Engineer: The target is a DUF3885 domain-containing protein, and its site combines a helical patch, strands bearing aromatic side chains, and loops rich in charged residues. The design is a 77-residue minibinder.

Target sequence: MKGELRPLDIARFDVAWNRSWSGCPPATHLLRHRFAEQWVRFHTLPGSKRYASSETERDEILRRHHALLLALLGEATTGCRQTLMAVTCSWSVTSSPTRRDSAVAAAVPRATHWRSDDLATEPGFHSWQHHYASPLTLTDPELDGLLMCVADDMTDGVILTDVNCTWVFHPYDGGAEVLASSRQERDQLAAAYADWLPPVPSET

Starting binder sequence: MIVLVDEIETKDGDKVFLTRFGDSPLFRLAYVEGMRYSMRNFEEDDFNDEREVRLRGKRFLLIKDGDKFKVKQLPKE

Here is the predicted structure of the unmutated complex.
């Protein structure tokens, strides 16, 4: 479970991803666009606050992330022991994978290259994004380290999923986006954590 | 389709791009630094509220000016 993924494990993960997300690059803006019916986001601090200013608020950020992840893993499957796949990334101008930033490498040192995607369709720039998979659980200290790196704006491009790629969890500095397995599952999650939803805009 | 909404240059000479998915409420701020880019997702409401955000250690203000959406770099602090 911990440590390196074998080539067969990566191949199975890739098949699961392609089956679930139609081969979409694991970039949240693309996933959100393509699967908008299944998308929702939540704030990780009260009052739409983006950054923690105390240990209590840092604990609240982690608490909300864990609650959402546990809900996605399912209570009936002892979710705290199920494998999470943490996907971290690096960038370059070529298709060759590059080293990840030092903060990410320190937080999640063992990672296996999964795939690389050409982001040439982005306005104003061209780069490759290289994705690395690391198996974790909810109780691994590396998970909390990674989540706080994201919340502190030290890294980006992080997603979490299950080994079958049935949902996507994208933490960011201020909240988390979720692509649920269906519109129904999205609605159920939103209802369960309605207090964490962003305020409804006064206009469209 | 991703549409370019605004573009600025930071004081360090880095490029920042504000983009939108068509006419949806989904916006993205992308920071380009050499071969790397970093991005954050936003919604129209973040501009209506003129939210301050951080990206790559710099501060930015999200602004709605009439029907146009803009981004402005704030001084450090």
């Amino acid at each position: 479970m911990k440590g390196e993924l074998r080539p067969l494990d990566i191949a199975r993960f890739d098949v699961a991803w392609n089956r679930s997300w139609s081969g979409c690059p694991p970039a949240t803006h693309l996933l959100r666009h393509r699967f908008a019916e299944q998308w929702v986001r939540f704030h990780t601090l009260p009052g739409s606050k983006r950054y923690a200013s105390s240990e209590t608020e840092r604990d609240e950020i982690l608490r909300r992330h864990h609650a959402l992840l546990l809900a996605l893993l399912g209570e009936a499957t002892t979710g705290c022991r199920q494998t999470l796949m943490a996907v971290t990334c690096s960038w370059s101008v070529t298709s060759s994978p590059t080293r990840r930033d030092s903060a990410v490498a320190a937080a999640v040192p063992r990672a296996t290259h999964w795939r690389s995607d050409d982001l040439a369709t982005e306005p104003g720039f061209h780069s490759w994004q290289h994705h690395y998979a690391s198996p974790l659980t909810l109780t691994d200290p590396e998970l909390d380290g990674l989540l706080m790196c994201v919340a502190d704006d030290m890294t980006d491009g992080v997603i979490l999923t299950d080994v079958n790629c049935t949902w996507v969890f994208h933490p960011y500095d201020g909240g988390a986006e979720v692509l649920a397995s269906s519109r129904q599952e999205r609605d159920q999650l939103a209802a369960a954590y309605a207090d964490w939803l962003p305020p409804v805009p006064s206009e469209t | 389709m991703i549409v370019l909404v605004d573009e600025i240059e930071t004081k360090d000479g880095d490029k920042v791009f504000l983009t939108r998915f068509g006419d949806s409420p989904l916006f993205r701020l992308a920071y380009v630094e050499g071969m790397r880019y970093s991005m954050r997702n936003f919604e129209e409401d973040d501009f209506n509220d003129e939210r301050e955000v951080r990206l790559r250690g710099k501060r930015f203000l999200l602004i709605k000016d009439g029907d146009k959406f803009k981004v402005k770099q704030l001084p450090k602090e």

How do they meet?

Analyst: Largely through the binder's fourth strand, helped by its other strands. All the structures and binding effects we discuss are computed predictions, not measurements.

Engineer: Each variant changes the binder and is compared with the running best, initially the start. What does E43H+R56G do?

Analyst: E43, on strand four, forms salt bridges with target R32 and R41, while loop residue R56 grazes target D101 and D153. The variant is predicted to bind more weakly. It has no reliable pose, so lost charge pairing is only a possible cause.

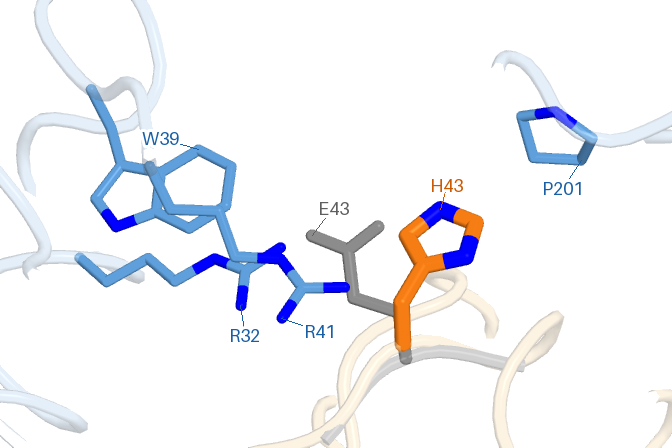
E43H laid onto the earlier pose near target R32 and R41, with the old side chain gray, the new one orange and target residues blue. Each close-up shows one of several predicted models, with close polar atoms joined by dashes; the discussion ignores those that don't recur across predictions.

Engineer: And M39Y+E43I?

Analyst: M39, also on strand four, rests against target H29, and E43 pairs with the target arginines. Predicted binding is weaker. The new contacts are uncertain; isoleucine cannot supply glutamate's charge, but the bulkier tyrosine may also matter.

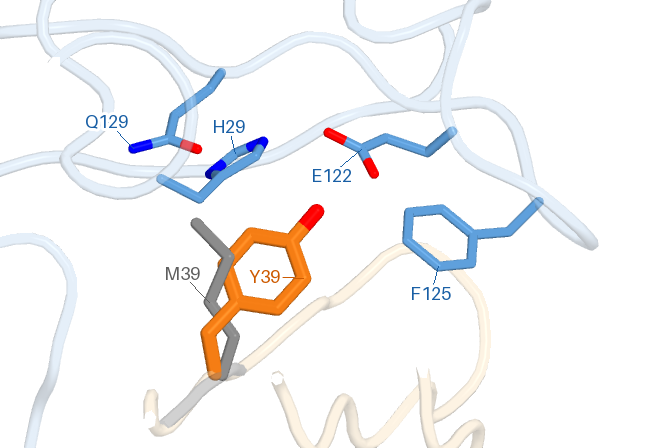
M39Y laid onto the earlier pose near target H29, E122 and F125.

Engineer: How about D45N+R56L?

Analyst: D45, in the binder's first helix, brushes target P199 and P201, as R56 does target D101 and D153. The pair underperforms in silico. No dependable placement emerges, and such faint original contacts do not explain the loss.

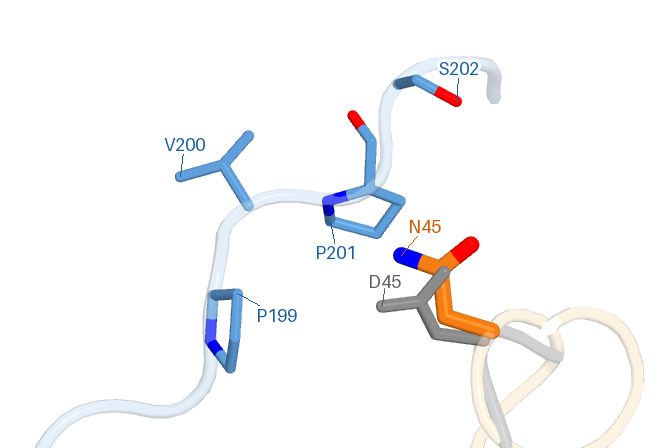
D45N laid onto the earlier pose beside target P199 and P201.

Engineer: What happens with F21G+R54N?

Analyst: F21, on strand two, lies against target H29 and H33. R54, on strand five, leans on target Y51 and shares a backbone hydrogen bond with it. This combination is predicted to weaken binding. Its pose is unresolved, and lost side-chain contact at either position could be responsible.

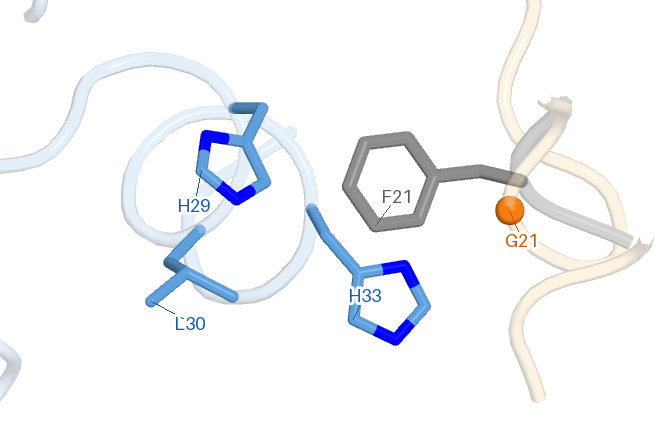
F21G laid onto the earlier pose near target H29, L30 and H33.

Engineer: What about R28P+F42Y?

Analyst: R28, on strand three, hydrogen-bonds to target H29 and pairs with target E122, while F42, on strand four, skims target R50. Predicted binding is far weaker, with no trustworthy pose. Proline removes a charge and a backbone hydrogen-bond donor, so it may disrupt the strand, though its effect is not isolated.

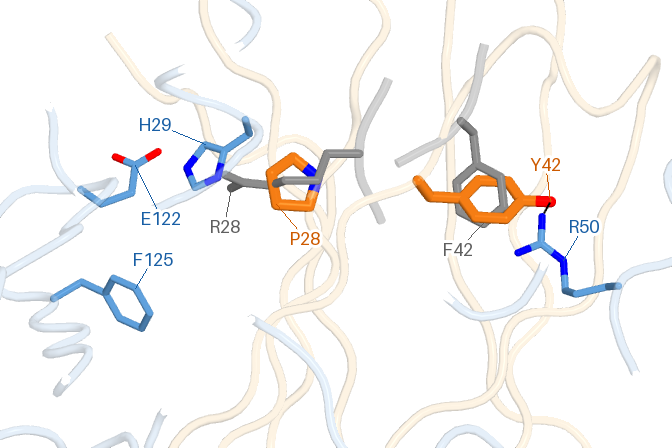
R28P+F42Y with target H29, R50, E122 and F125.

Engineer: How does M35D+R40K fare?

Analyst: Loop residue M35 touches target S92 and V93, and R40, on strand four, forms salt bridges with target D153, D156 and D173. The variant is predicted to bind much more tightly and becomes the running best. D35 makes a backbone-to-backbone hydrogen bond with target V93, while K40 keeps the salt bridges and adds close contact with target D156. Binder R54 and L55 also engage target D153, and binder R56 pairs with target D101. The slimmer lysine may fit the acidic cluster better, or the loop may settle more favorably; the replacements cannot be separated.

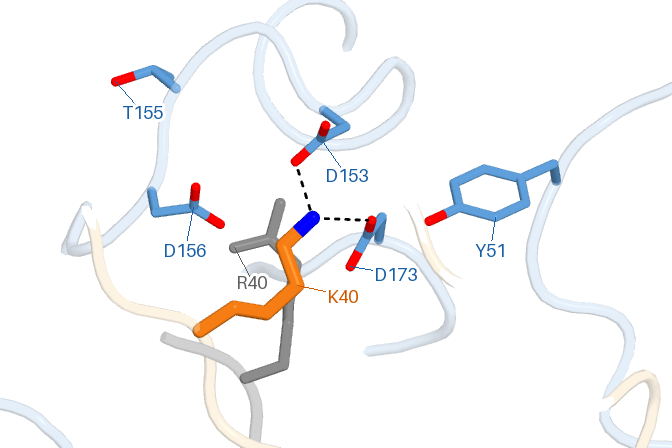
R40K among target Y51, D153, D156 and D173.

Engineer: From there, what does D49A+R54E do?

Analyst: D49, in the first helix, has no lasting target contact, whereas R54 touches target Y51 and D153. Predicted binding is weaker. Neither new residue holds onto the target, and the binder shifts, its N-terminus gaining contact with target L119 and T121. Putting a negative charge near target D153 in place of arginine is a plausible cause.

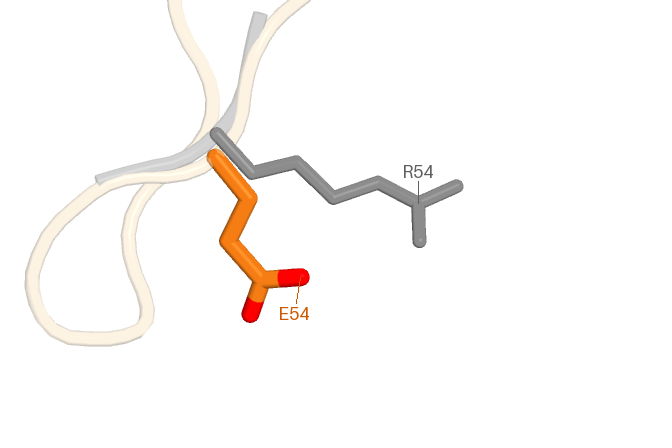
R54E with the old binder laid onto the new pose and no target residue close enough to draw.

Engineer: And Y37F+E43R?

Analyst: Y37, on strand four, sits against target W91, F125 and S127. E43 pairs with target R32 and touches target R41, near target E177. The variant underperforms by a wide margin in silico. F37 retains the tyrosine's contacts, while R43 pairs with target E177 but brings positive charge beside both target arginines. That repulsion seems the likelier problem.

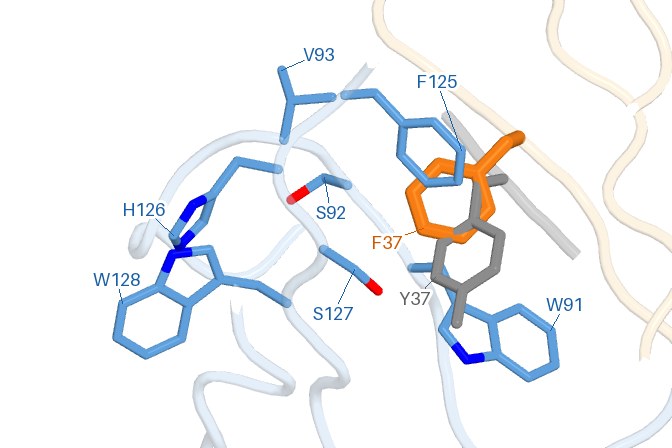
Y37F near target W91, S92, F125 and S127.

Engineer: What does D46S do alone?

Analyst: D46, in the first helix, forms a salt bridge with target R50. The replacement is predicted to weaken binding. Serine hardly reaches that arginine, binder R51 moves close to it, and binder K40 loses its bridge to target D156. The aspartate probably helps by offsetting positive charge here.

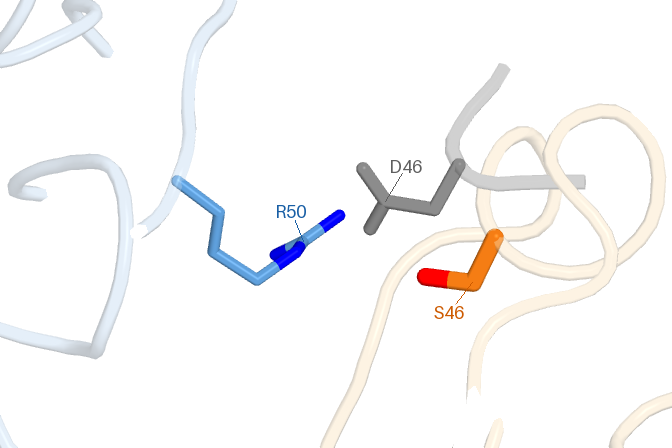
D46S beside target R50.

Engineer: How about F21N+R54W?

Analyst: F21 covers target H29 and H33, and R54 engages target Y51 and D153. This variant is predicted to bind much more weakly. N21 has no persistent contact, W54 only grazes target D153, and binder K40 loses part of its hold on the acidic cluster. Losing the grip on target Y51 may contribute, but either replacement could be costly.

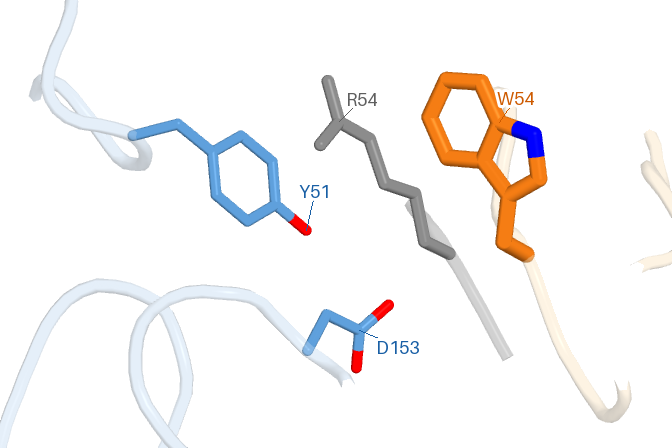
R54W near target Y51 and D153.

Engineer: What about E43H by itself?

Analyst: E43 has its salt bridge to target R32 and lies along target R41. Predicted binding is far weaker. Histidine makes only glancing contact with them, and binder F21, R28 and K40 each lose some contact too. Being mostly neutral, histidine probably cannot anchor this basic patch.

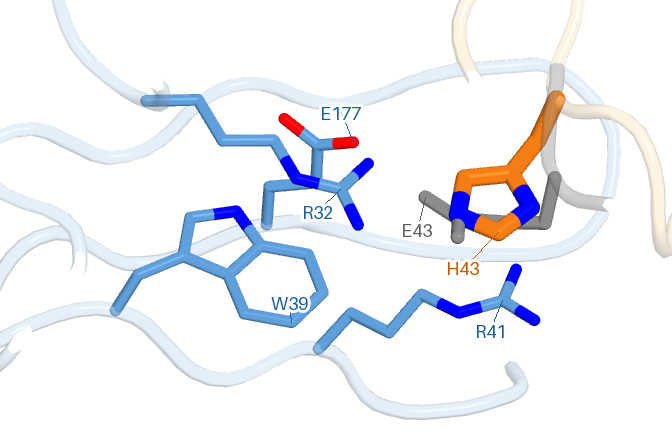
E43H among target R32, W39, R41 and E177.

Engineer: And E43Y?

Analyst: It replaces the same glutamate, the partner of target R32, and is predicted to weaken binding greatly. Tyrosine hydrogen-bonds to target R32 and E177 and rests on target R41, but binder F21, L26 and R28 lose contacts on the helical patch. Hydrogen bonds and bulk apparently do not substitute for negative charge here.

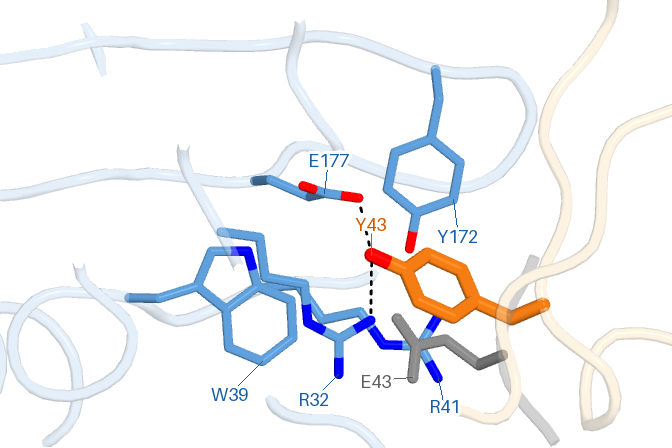
E43Y among target R32, R41, Y172 and E177.

Engineer: What happens with E43Y+R54M?

Analyst: E43 meets target R32 and R41, and R54 meets target Y51 and D153. The pair underperforms heavily in silico. Y43 contacts target R41, Y172 and E177, while M54 merely brushes target D153. The missing salt bridge to target R32 and lost contact with target Y51 could both contribute.

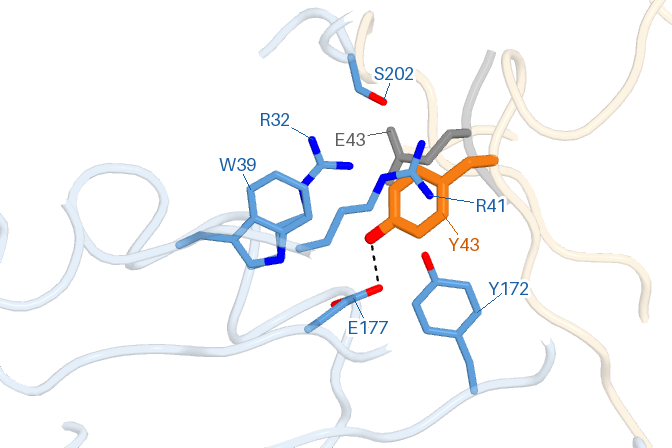
E43Y near target R32, R41, Y172, E177 and S202.

Engineer: How does Y37I+D49Y fare?

Analyst: Y37 lies against target W91, F125 and S127, and D49 has no stable target partner. The combination is predicted to strengthen binding and becomes the running best. I37 keeps those contacts, adds target S92 and V93, and forms a backbone-to-backbone hydrogen bond with target W91. Beta-branched isoleucine favors strand geometry, which may help that pairing. Y49 makes no steady contact, but an indirect contribution remains possible.

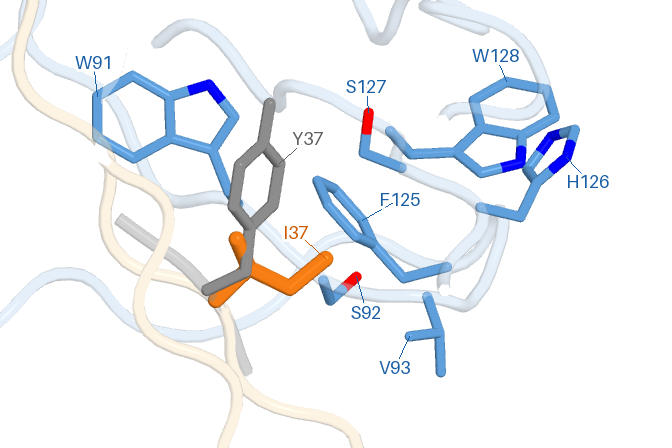
Y37I near target W91, S92, V93, F125 and S127.

Engineer: On that background, what does F42V do?

Analyst: F42 only skims target R50. The variant outperforms the running best in silico and takes its place. Valine touches that arginine just as lightly. Binder K40 no longer sits close to target R50, although binder I2 and I37 lose contact with target P123 and F125, respectively. Reduced repulsion or valine's preference for strands may help, but the contacts give no clear explanation.

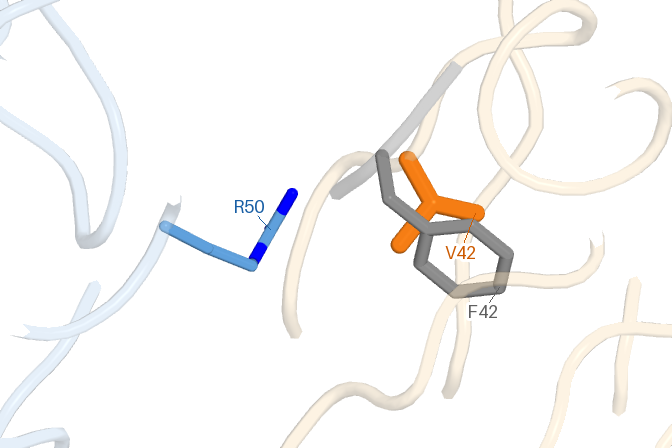
F42V beside target R50.

Engineer: And F21I+N48L?

Analyst: F21 rests on target H29 and H33, while N48, in the first helix, has no regular target contact. Predicted binding is about the same, so the running best stays. I21 just reaches the histidines, and L48 gains no partner. This suggests that an aromatic ring is not essential at binder position 21.

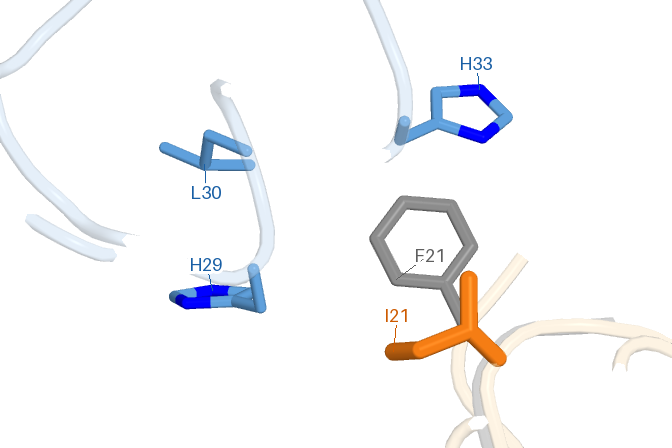
F21I near target H29, L30 and H33.

Engineer: What about K40N+D46Q?

Analyst: K40 bridges to target D153, D156 and D173, and D46 to target R50. The variant is predicted to bind far more weakly. N40 hydrogen-bonds to target D153 and D173, while Q46 touches target R50 and bonds to the backbone of target D173. Neutral amides seem poor substitutes for these charge pairs, though each replacement's share is unknown.

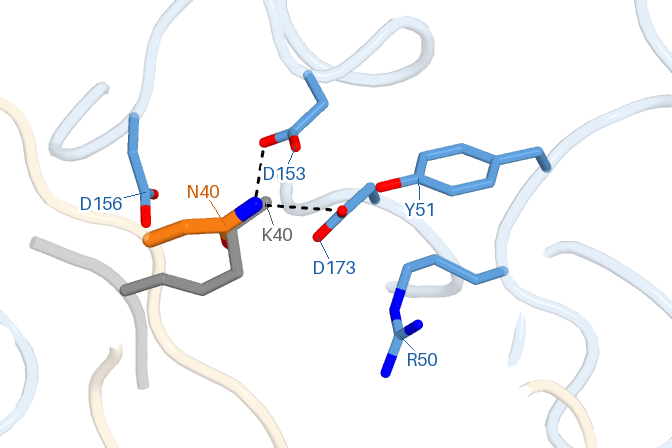
K40N among target R50, D153, D156 and D173.

Engineer: What does R36N do?

Analyst: R36, on strand four, forms a salt bridge with target D101. Predicted binding is essentially unchanged, and the replacement is not carried forward. N36 lightly touches target W91, and binder R51 gains contact with target S48. The bridge may contribute little, or the new contact may offset its loss.

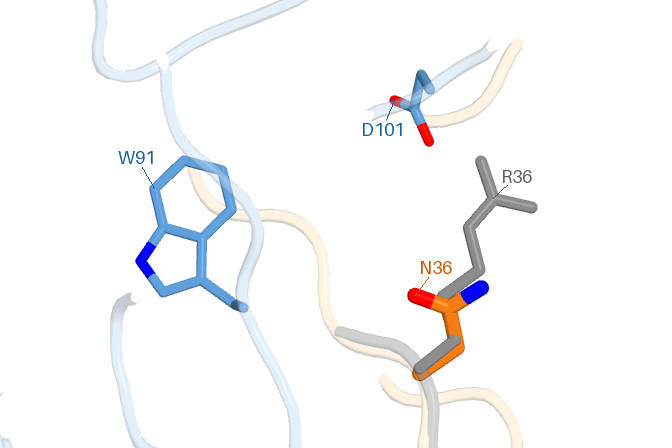
R36N near target W91 and D101.

Engineer: Which design is best overall?

Analyst: The one carrying M35D+Y37I+R40K+F42V+D49Y. It is predicted to bind much more tightly than the start, with a confidently modelled interface.

Final binder sequence: MIVLVDEIETKDGDKVFLTRFGDSPLFRLAYVEGDRISMKNVEEDDFNYEREVRLRGKRFLLIKDGDKFKVKQLPKE

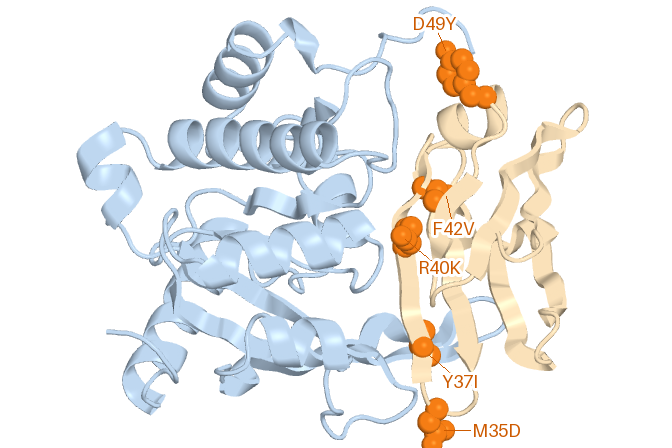
The whole final complex, with the target pale blue, the binder pale orange and side chains that differ from the start as orange spheres.

Engineer: What does this target want from a binder?

Analyst: The predictions favor well-placed charges on and around the binder's fourth strand. The clearest cases are glutamate at 43, facing target R32 and R41, and aspartate at 46, facing target R50, since single replacements isolate both. Paired replacements support lysine at 40, among target D153, D156 and D173, and arginine at 54, against target Y51 and D153.

They also favor valine at binder position 42 and, less separably, aspartate at 35 and isoleucine at 37, close along target W91 to V93. In the final model, binder F17, A30, V32 and M39 offer a hydrophobic surface to target F125, and binder R28 pairs with target E122, though their individual contributions are unknown. Binder position 36 tolerates asparagine, and 21 appears to accept isoleucine.

The predictions argue against a neutral or positive residue at binder position 43, even one that adds hydrogen bonds, and against neutralizing 46. With less certainty, they disfavor giving up the positive charge at 40 or 54, or putting proline into the strand at 28.